The target was SecB from Moraxellaceae, a chaperone that keeps newly made bacterial proteins unfolded for export. Its site was the face of a β-sheet, where hydrophobic side chains lay among polar and charged ones. The binder was a nanobody (VHH), numbered sequentially along its chain rather than by an antibody scheme. All structures and binding effects described here were computed, not measured.

Target sequence: MNIQLISTKAVAIDLSPLEDILEGDMENETNFSFDFNPVFDDNLEFANKFLVAYFGEMRSYKEQFECKVVYIAEFEVDETITSDFLKGNFALINAPAIGYPYFRAFYSNFLLNAGYEPKILPTINFVQLRDDKLKEMDKHPEA

Starting nanobody: DVQLQASGGGSVQAGGSLRLSCVASQNTFRLFNMGWYRQVPGSQRERVALIIADEEKYAGSVEGRFTISRDNAKNSIYLQMNNLKPEDSAVYYCRAEYRRYYWGQGTQVTVSS

The predicted pose of the binder on its target:
Amino acid sequence: MNIQLISTKAVAIDLSPLEDILEGDMENETNFSFDFNPVFDDNLEFANKFLVAYFGEMRSYKEQFECKVVYIAEFEVDETITSDFLKGNFALINAPAIGYPYFRAFYSNFLLNAGYEPKILPTINFVQLRDDKLKEMDKHPEA
Amino acid sequence: DVQLQASGGGSVQAGGSLRLSCVASQNTFRLFNMGWYRQVPGSQRERVALIIADEEKYAGSVEGRFTISRDNAKNSIYLQMNNLKPEDSAVYYCRAEYRRYYWGQGTQVTVSS
Repeated sequence: MNIQLISTKAVAIDLSPLEDILEGDMENETNFSFDFNPVFDDNLEFANKFLVAYFGEMRSYKEQFECKVVYIAEFEVDETITSDFLKGNFALINAPAIGYPYFRAFYSNFLLNAGYEPKILPTINFVQLRDDKLKEMDKHPEA
Repeated sequence: DVQLQASGGGSVQAGGSLRLSCVASQNTFRLFNMGWYRQVPGSQRERVALIIADEEKYAGSVEGRFTISRDNAKNSIYLQMNNLKPEDSAVYYCRAEYRRYYWGQGTQVTVSS
């Protein structure tokens, strides 16, 4: 199965002053957290496309900001996909890993253009995140 | 935590319409991907409609009859359900997604022949 990244879009951005201090904010200059979810439209049984939603949150005590980004990557595959696809490695590892560098680059460039110091976002263990996603899907089969 | 309040369920004859509403408690509502799900007793929850990346996505069984919409100023999503059928009878749940999934309490929809 070949997977192609078709497009990306930042669909929501919330950049705001750091109003509350959380545990750990002052010990690290920057704190970043990340998650993702694949999205499949199972009313399109002959569909060959799906989305990955990326969620990034950054807090900087030094620069006194918090930034939240929701980013969407669209993928196309070379065969028809089914509802079980969302539990497979293509949806939970391969595609998220392909789209993440675009999300990372957008995030870093956005903050730089907004006047903040350059940020290097971390590498992500998508195998570990896949395991977490499978547990959530078992609790809510269509989630 | 995000709290979701769904409303608008009720009883209606086949062919009728209902409009469901879901209000979120979160000020950053625009960051959330939103959707409607439904469940009949003894079955898994099934996806009915989603709004993500300005796109509306629908289950095949409701496409053309149901419309999902979003009002960020009111922290709300809606489900307009037209031409209702008895098989649409279920408990309807709204769901918000931002990293995790948050579920509203269900609202019952009953469609009689």

At the outset, the nanobody's CDR1 lay against target Asp14, Lys68 and Val70, its CDR2 against Val11, Val39 and Leu51, and its CDR3 against Asn37, Phe55 and Glu57. Each step mutated the parent sequence, the best nanobody found up to that point.

The first step combined K57F, Y98F and R99T, which relative to the parent sequence were predicted to favor complex formation strongly. In CDR2, Lys57 had packed only on target Asp41, whereas phenylalanine also reached Val39 and Leu51. In CDR3, Tyr98 and Arg99 gave up a hydrogen bond and a salt bridge to target Glu57. Phe98 instead lay on target Phe55, Gly56, Lys68 and Val70, and Thr99 on Ser33, Phe34, Phe55 and Gly56. Closer nonpolar packing probably outweighed the lost polar bonds, and all three mutations were carried forward.

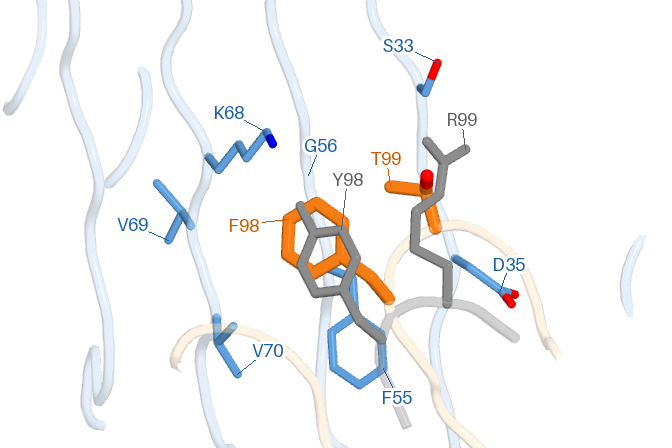
R99T and Y98F near target Ser33, Phe55 and Val70, with old side chains gray, new ones orange and target residues blue. Only one of the repeated predictions is pictured each time, with dashes for its possible hydrogen bonds; some don't hold up in repeat predictions, and the text doesn't count them.

Against the target, the A53V, F98D and Y101F variant performed far worse than the parent in the prediction. The nanobody took a different pose, in which Asp98 retained only Phe55 of the ring's packing partners and Phe101 lacked the tyrosine's hydrogen bond to target Lys133. Val53 added target Ile72, but a carboxylate probably suited the patch under position 98 poorly.

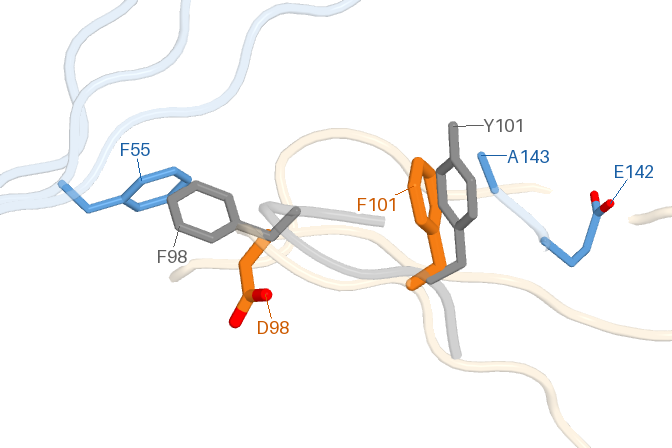
F98D and Y101F with target Phe55 and Glu142, the old binder laid onto the new pose.

With T28I, I52M and T99V, the modelled grip on the target loosened greatly. No reliable pose emerged, so the cause remained uncertain. Both threonines lost their hydroxyls, and Thr28 in CDR1 had been hydrogen-bonded to target Lys68. Methionine replaced a branched side chain that had rested on target Val39.

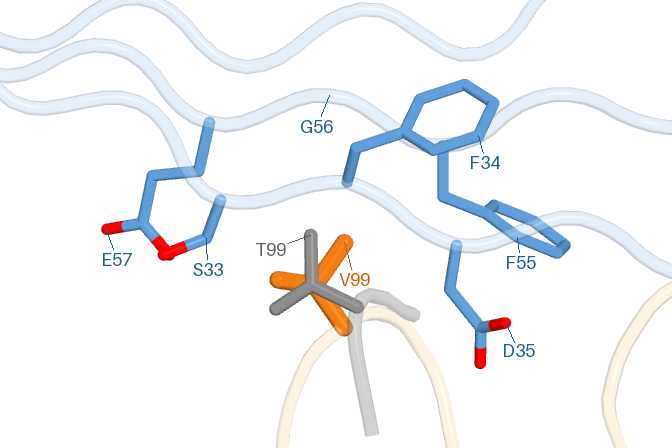
T99V with target Ser33, Phe34, Phe55 and Gly56.

Carrying T28Y alone, the computed complex appeared far less stable than the parent's. Again the nanobody could not be placed with confidence. Tyrosine kept a hydroxyl but held it much farther from the backbone, perhaps too far to reproduce threonine's bond to target Lys68.

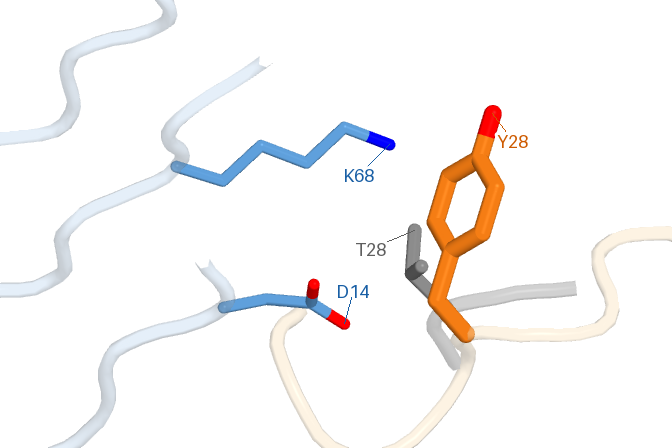
T28Y near target Asp14 and Lys68, the variant laid onto the earlier design's pose.

In CDR3, E97W sharply reduced predicted binding. Glu97 had hydrogen-bonded to target Asn37 and packed on Phe55, while tryptophan only grazed Asp35 and Asn37. The pose shifted and CDR1 lost its contacts with target Ala12 and Ile13, suggesting that the indole was too bulky for this position.

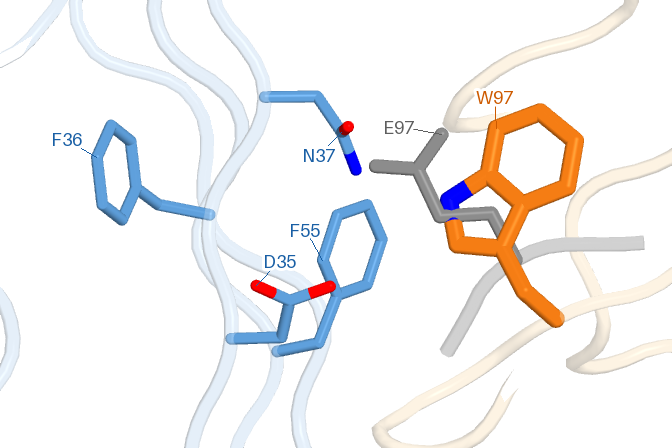
E97W with target Asp35, Asn37 and Phe55.

The next step joined I52V, F57W and T99D, which in the model seemed to disfavor complex formation heavily. Without a dependable pose, the loss could not be assigned. The mutations resized the CDR2 side chains on target Val39 and put a negative charge where Thr99 had packed, near the acidic target residues Asp35 and Glu57.

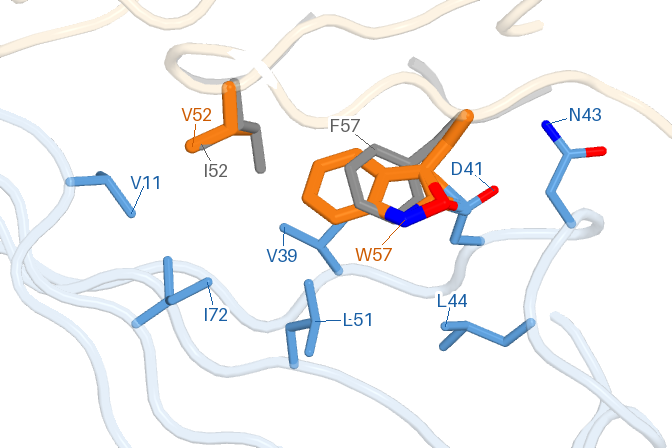
F57W and I52V with target Val39, Asp41 and Leu51.

The Y58H variant was predicted to perform on par with the parent. Either ring at this CDR2 position merely brushed target Asp41 and Asp42, so little was presumably at stake. The parent was retained.

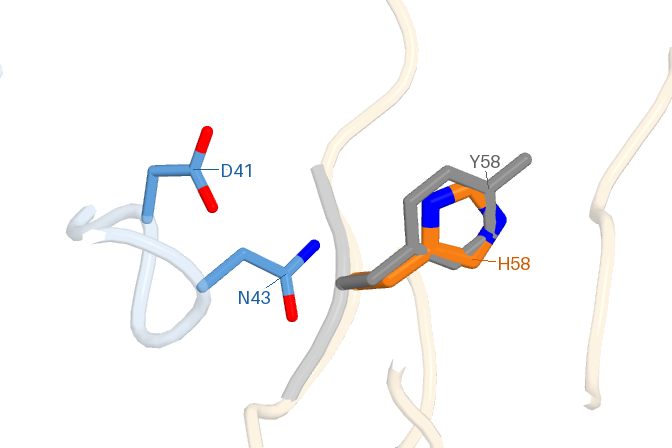
Y58H with target Asp41 and Asn43.

With L31F, F98V and T99D, the expected grip loosened drastically, and no trustworthy pose was found. Leu31 of CDR1 and Phe98 had shared target Lys68 and Val70. Enlarging one and shrinking the other may have spoiled that fit, although the charge at position 99 could also have been responsible.

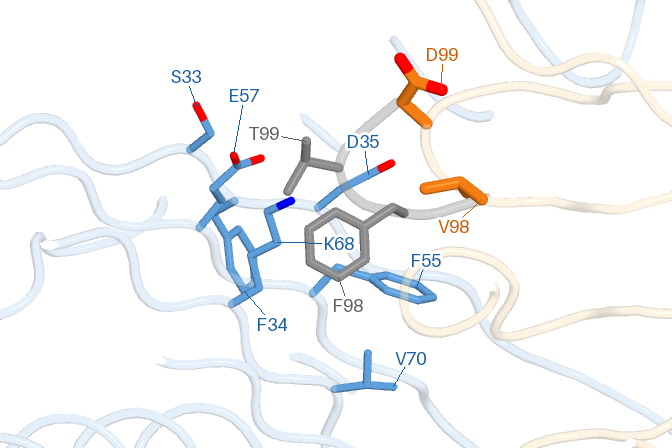
F98V and T99D with target Asp35, Phe55, Glu57 and Val70.

Carrying E97Q, F98S and Y101D, the modelled complex appeared less stable than the parent's. Gln97 hydrogen-bonded to target Asp35 in place of Asn37. Ser98 touched only target Phe55, leaving the rest of the ring's footprint, and Asp101 made no lasting contact where tyrosine had bonded to target Lys133.

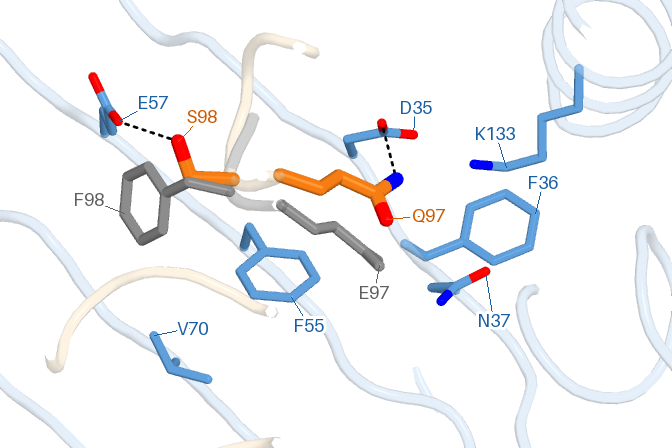
F98S and E97Q with target Asp35, Asn37, Phe55 and Val70.

In this binder, L31K, N33Y and Y101N together reduced predicted binding. Lys31 abandoned the leucine's packing on target Ala12 through Asp14, Lys68 and Val70, while Tyr33 met target Phe55 as asparagine had. Asn101 lost the bond to target Lys133. The pose shifted, and new framework contacts apparently did not compensate for CDR1's lost bonds to target Ile13, Asp14 and Lys68.

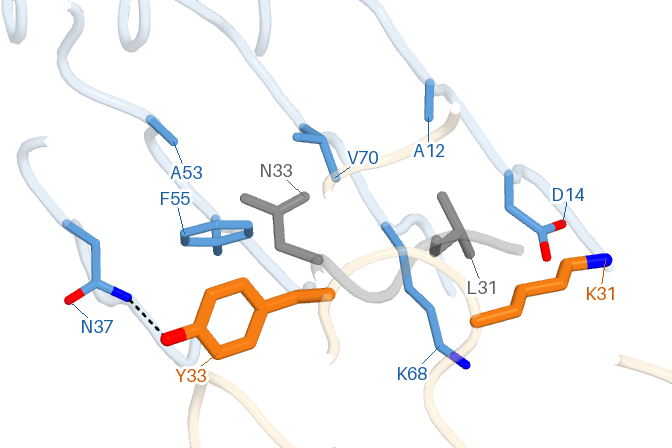
L31K and N33Y with target Asp14, Phe55, Lys68 and Val70.

Relative to the parent, E97Q on its own was computed to favor complex formation. The amide stayed on target Phe55 and exchanged the Asn37 hydrogen bond for bonds to Asp35 and the backbone of Phe36. Glutamine matches glutamate in size but can donate hydrogen bonds, and it probably also relieved repulsion from Asp35. The mutation was carried forward, and it implied that F98S, Y101D or both had caused the earlier combination's loss.

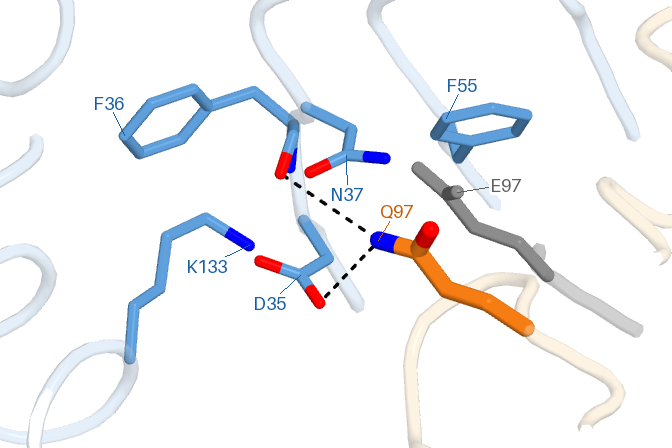
E97Q with target Asp35, Phe36, Asn37 and Phe55.

The T28S, L31E and F57Q variant performed far worse than the new parent in the model. Glu31 replaced leucine's packing with a negative charge close to target Asp14, a likely source of repulsion, and Ser28 scarcely reached target Lys68. Gln57 gained a bond to the backbone of target Asp41 but left Leu51.

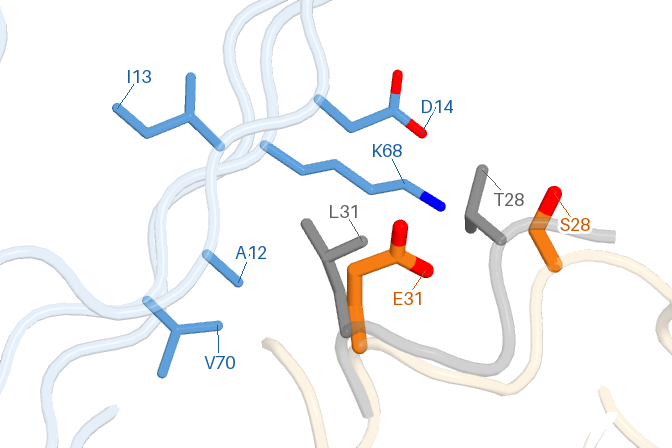
L31E and T28S with target Asp14, Lys68 and Val70.

With N33M, A53V and E55R, the predicted grip tightened. Met33 in CDR1 extended asparagine's contact with target Phe55 to Asn37, and Val53 offered target Val11 a larger nonpolar side chain. In CDR2, Arg55 lightly touched target Asp41 and Leu51, where glutamate had made no steady contact, and the charge reversal may have suited this acidic edge. No mutation could be credited individually, and all three entered the parent sequence.

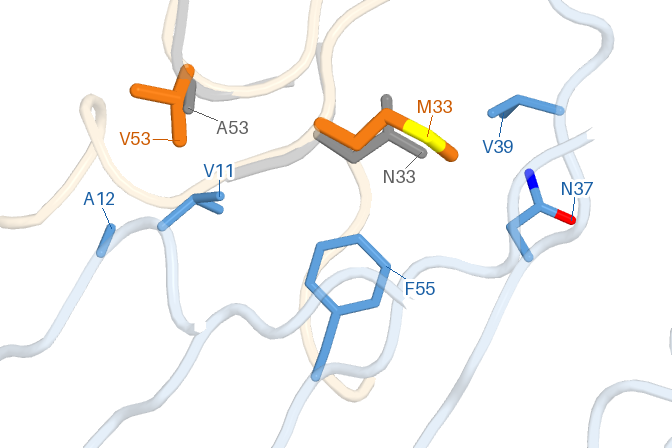
N33M and A53V with target Val11, Asn37 and Phe55.

Carrying F98K, the computed complex appeared far less stable than the parent's. Lysine formed a salt bridge with target Glu57, but it approached the like charge of Lys68 and surrendered the ring's packing on Phe55, Gly56 and Lys68 through Val70. This single mutation gave the clearest evidence that nonpolar coverage was worth more here than an ion pair.

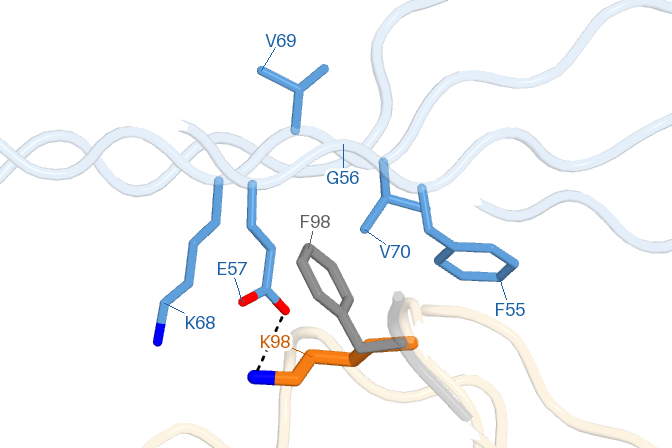
F98K with target Phe55, Glu57, Lys68 and Val70.

Together, L31V, F57S and Y101D reduced predicted binding. The shorter Val31 kept target Lys68 and Val70 but lost Asp14, and Ser57 only skimmed Val39 and Phe40, on which the ring had packed. Tyr101 had by now been resting on target Glu136, whereas aspartate sat near Asp35, probably unfavorably.

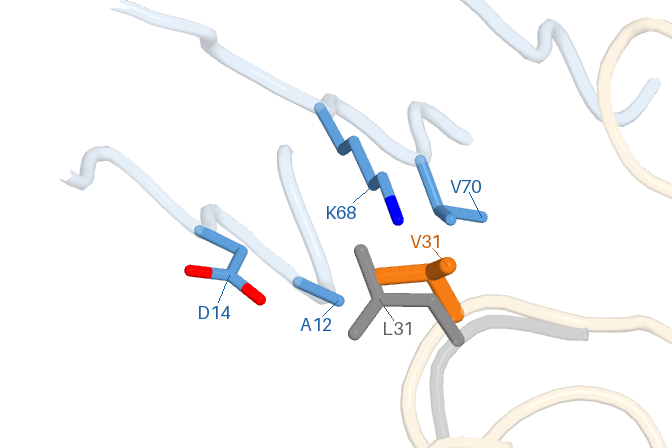
L31V with target Asp14, Lys68 and Val70.

Relative to the parent, V53M seemed to leave modelled complex formation unaffected. The longer side chain moved from target Val11 to Ala12, apparently trading one small hydrophobic contact for another. Valine was retained.

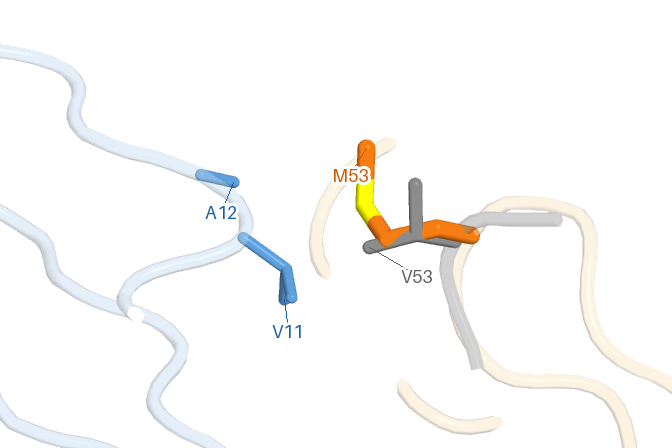
V53M with target Val11 and Ala12.

The T28N, F98D and Y101D variant was predicted to perform worse than the parent. Asn28 hydrogen-bonded to target Asp14 instead of Lys68. Asp98 lost the ring's packing and faced the like charge of target Glu57, while Asp101 lost contact with Glu136. Added negative charge was probably a poor match for this acidic surface.

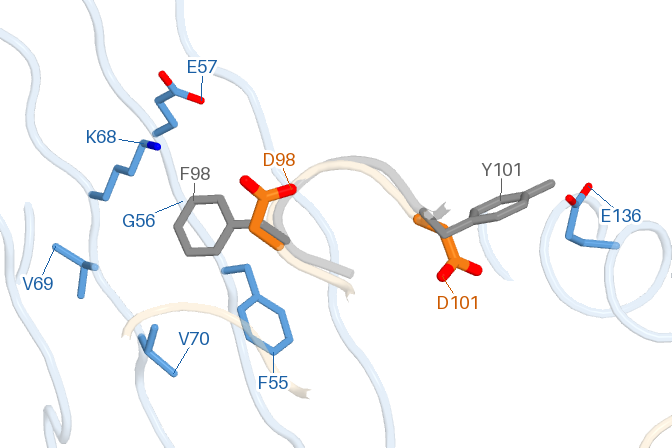
F98D and Y101D with target Phe55, Glu57 and Glu136.

The best design overall therefore carried N33M, A53V, E55R, K57F, E97Q, Y98F and R99T. It was predicted to bind far better than the starting nanobody, with a confidently modelled interface.

Final nanobody: DVQLQASGGGSVQAGGSLRLSCVASQNTFRLFMMGWYRQVPGSQRERVALIIVDREFYAGSVEGRFTISRDNAKNSIYLQMNNLKPEDSAVYYCRAQFTRYYWGQGTQVTVSS

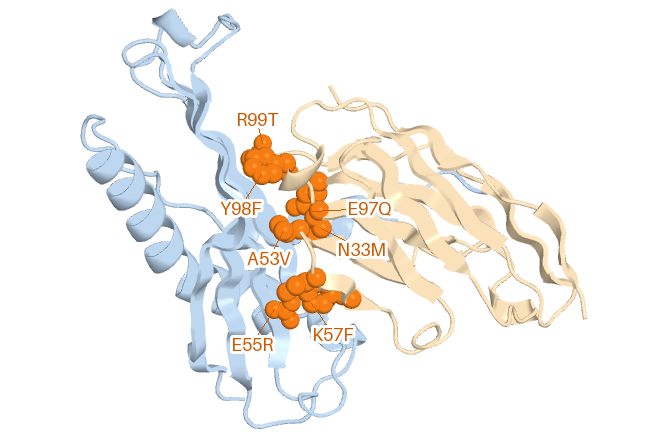
The final complex, with the target pale blue, the binder pale orange and side chains that differ from the start as orange spheres.

The predictions favored a binder that covered the sheet's nonpolar patches and placed uncharged polar groups beside them. The clearest preferences were for phenylalanine at binder position 98, over target Phe55 and Val70, glutamine at 97, bonding to Asp35 and Phe36, and the compact Thr28 beside Lys68. With support only from combined mutations, they also favored Leu31 on target Val70, Met33 and Thr99 on Phe55, Ile52 and Phe57 on Val39, and Tyr101 against Glu136. Salt bridges from binder Arg30 to target Asp14 and from Arg95 to Glu136 added to the final interface, while positions 53 and 58 tolerated the similar residues tried. The predictions argued against large rings at binder positions 28 and 97 and against lysine at 98. Less directly, they disfavored charge at 31, small or polar replacements at 57 and 98, and aspartate at 98, 99 or 101, near the target's own carboxylates.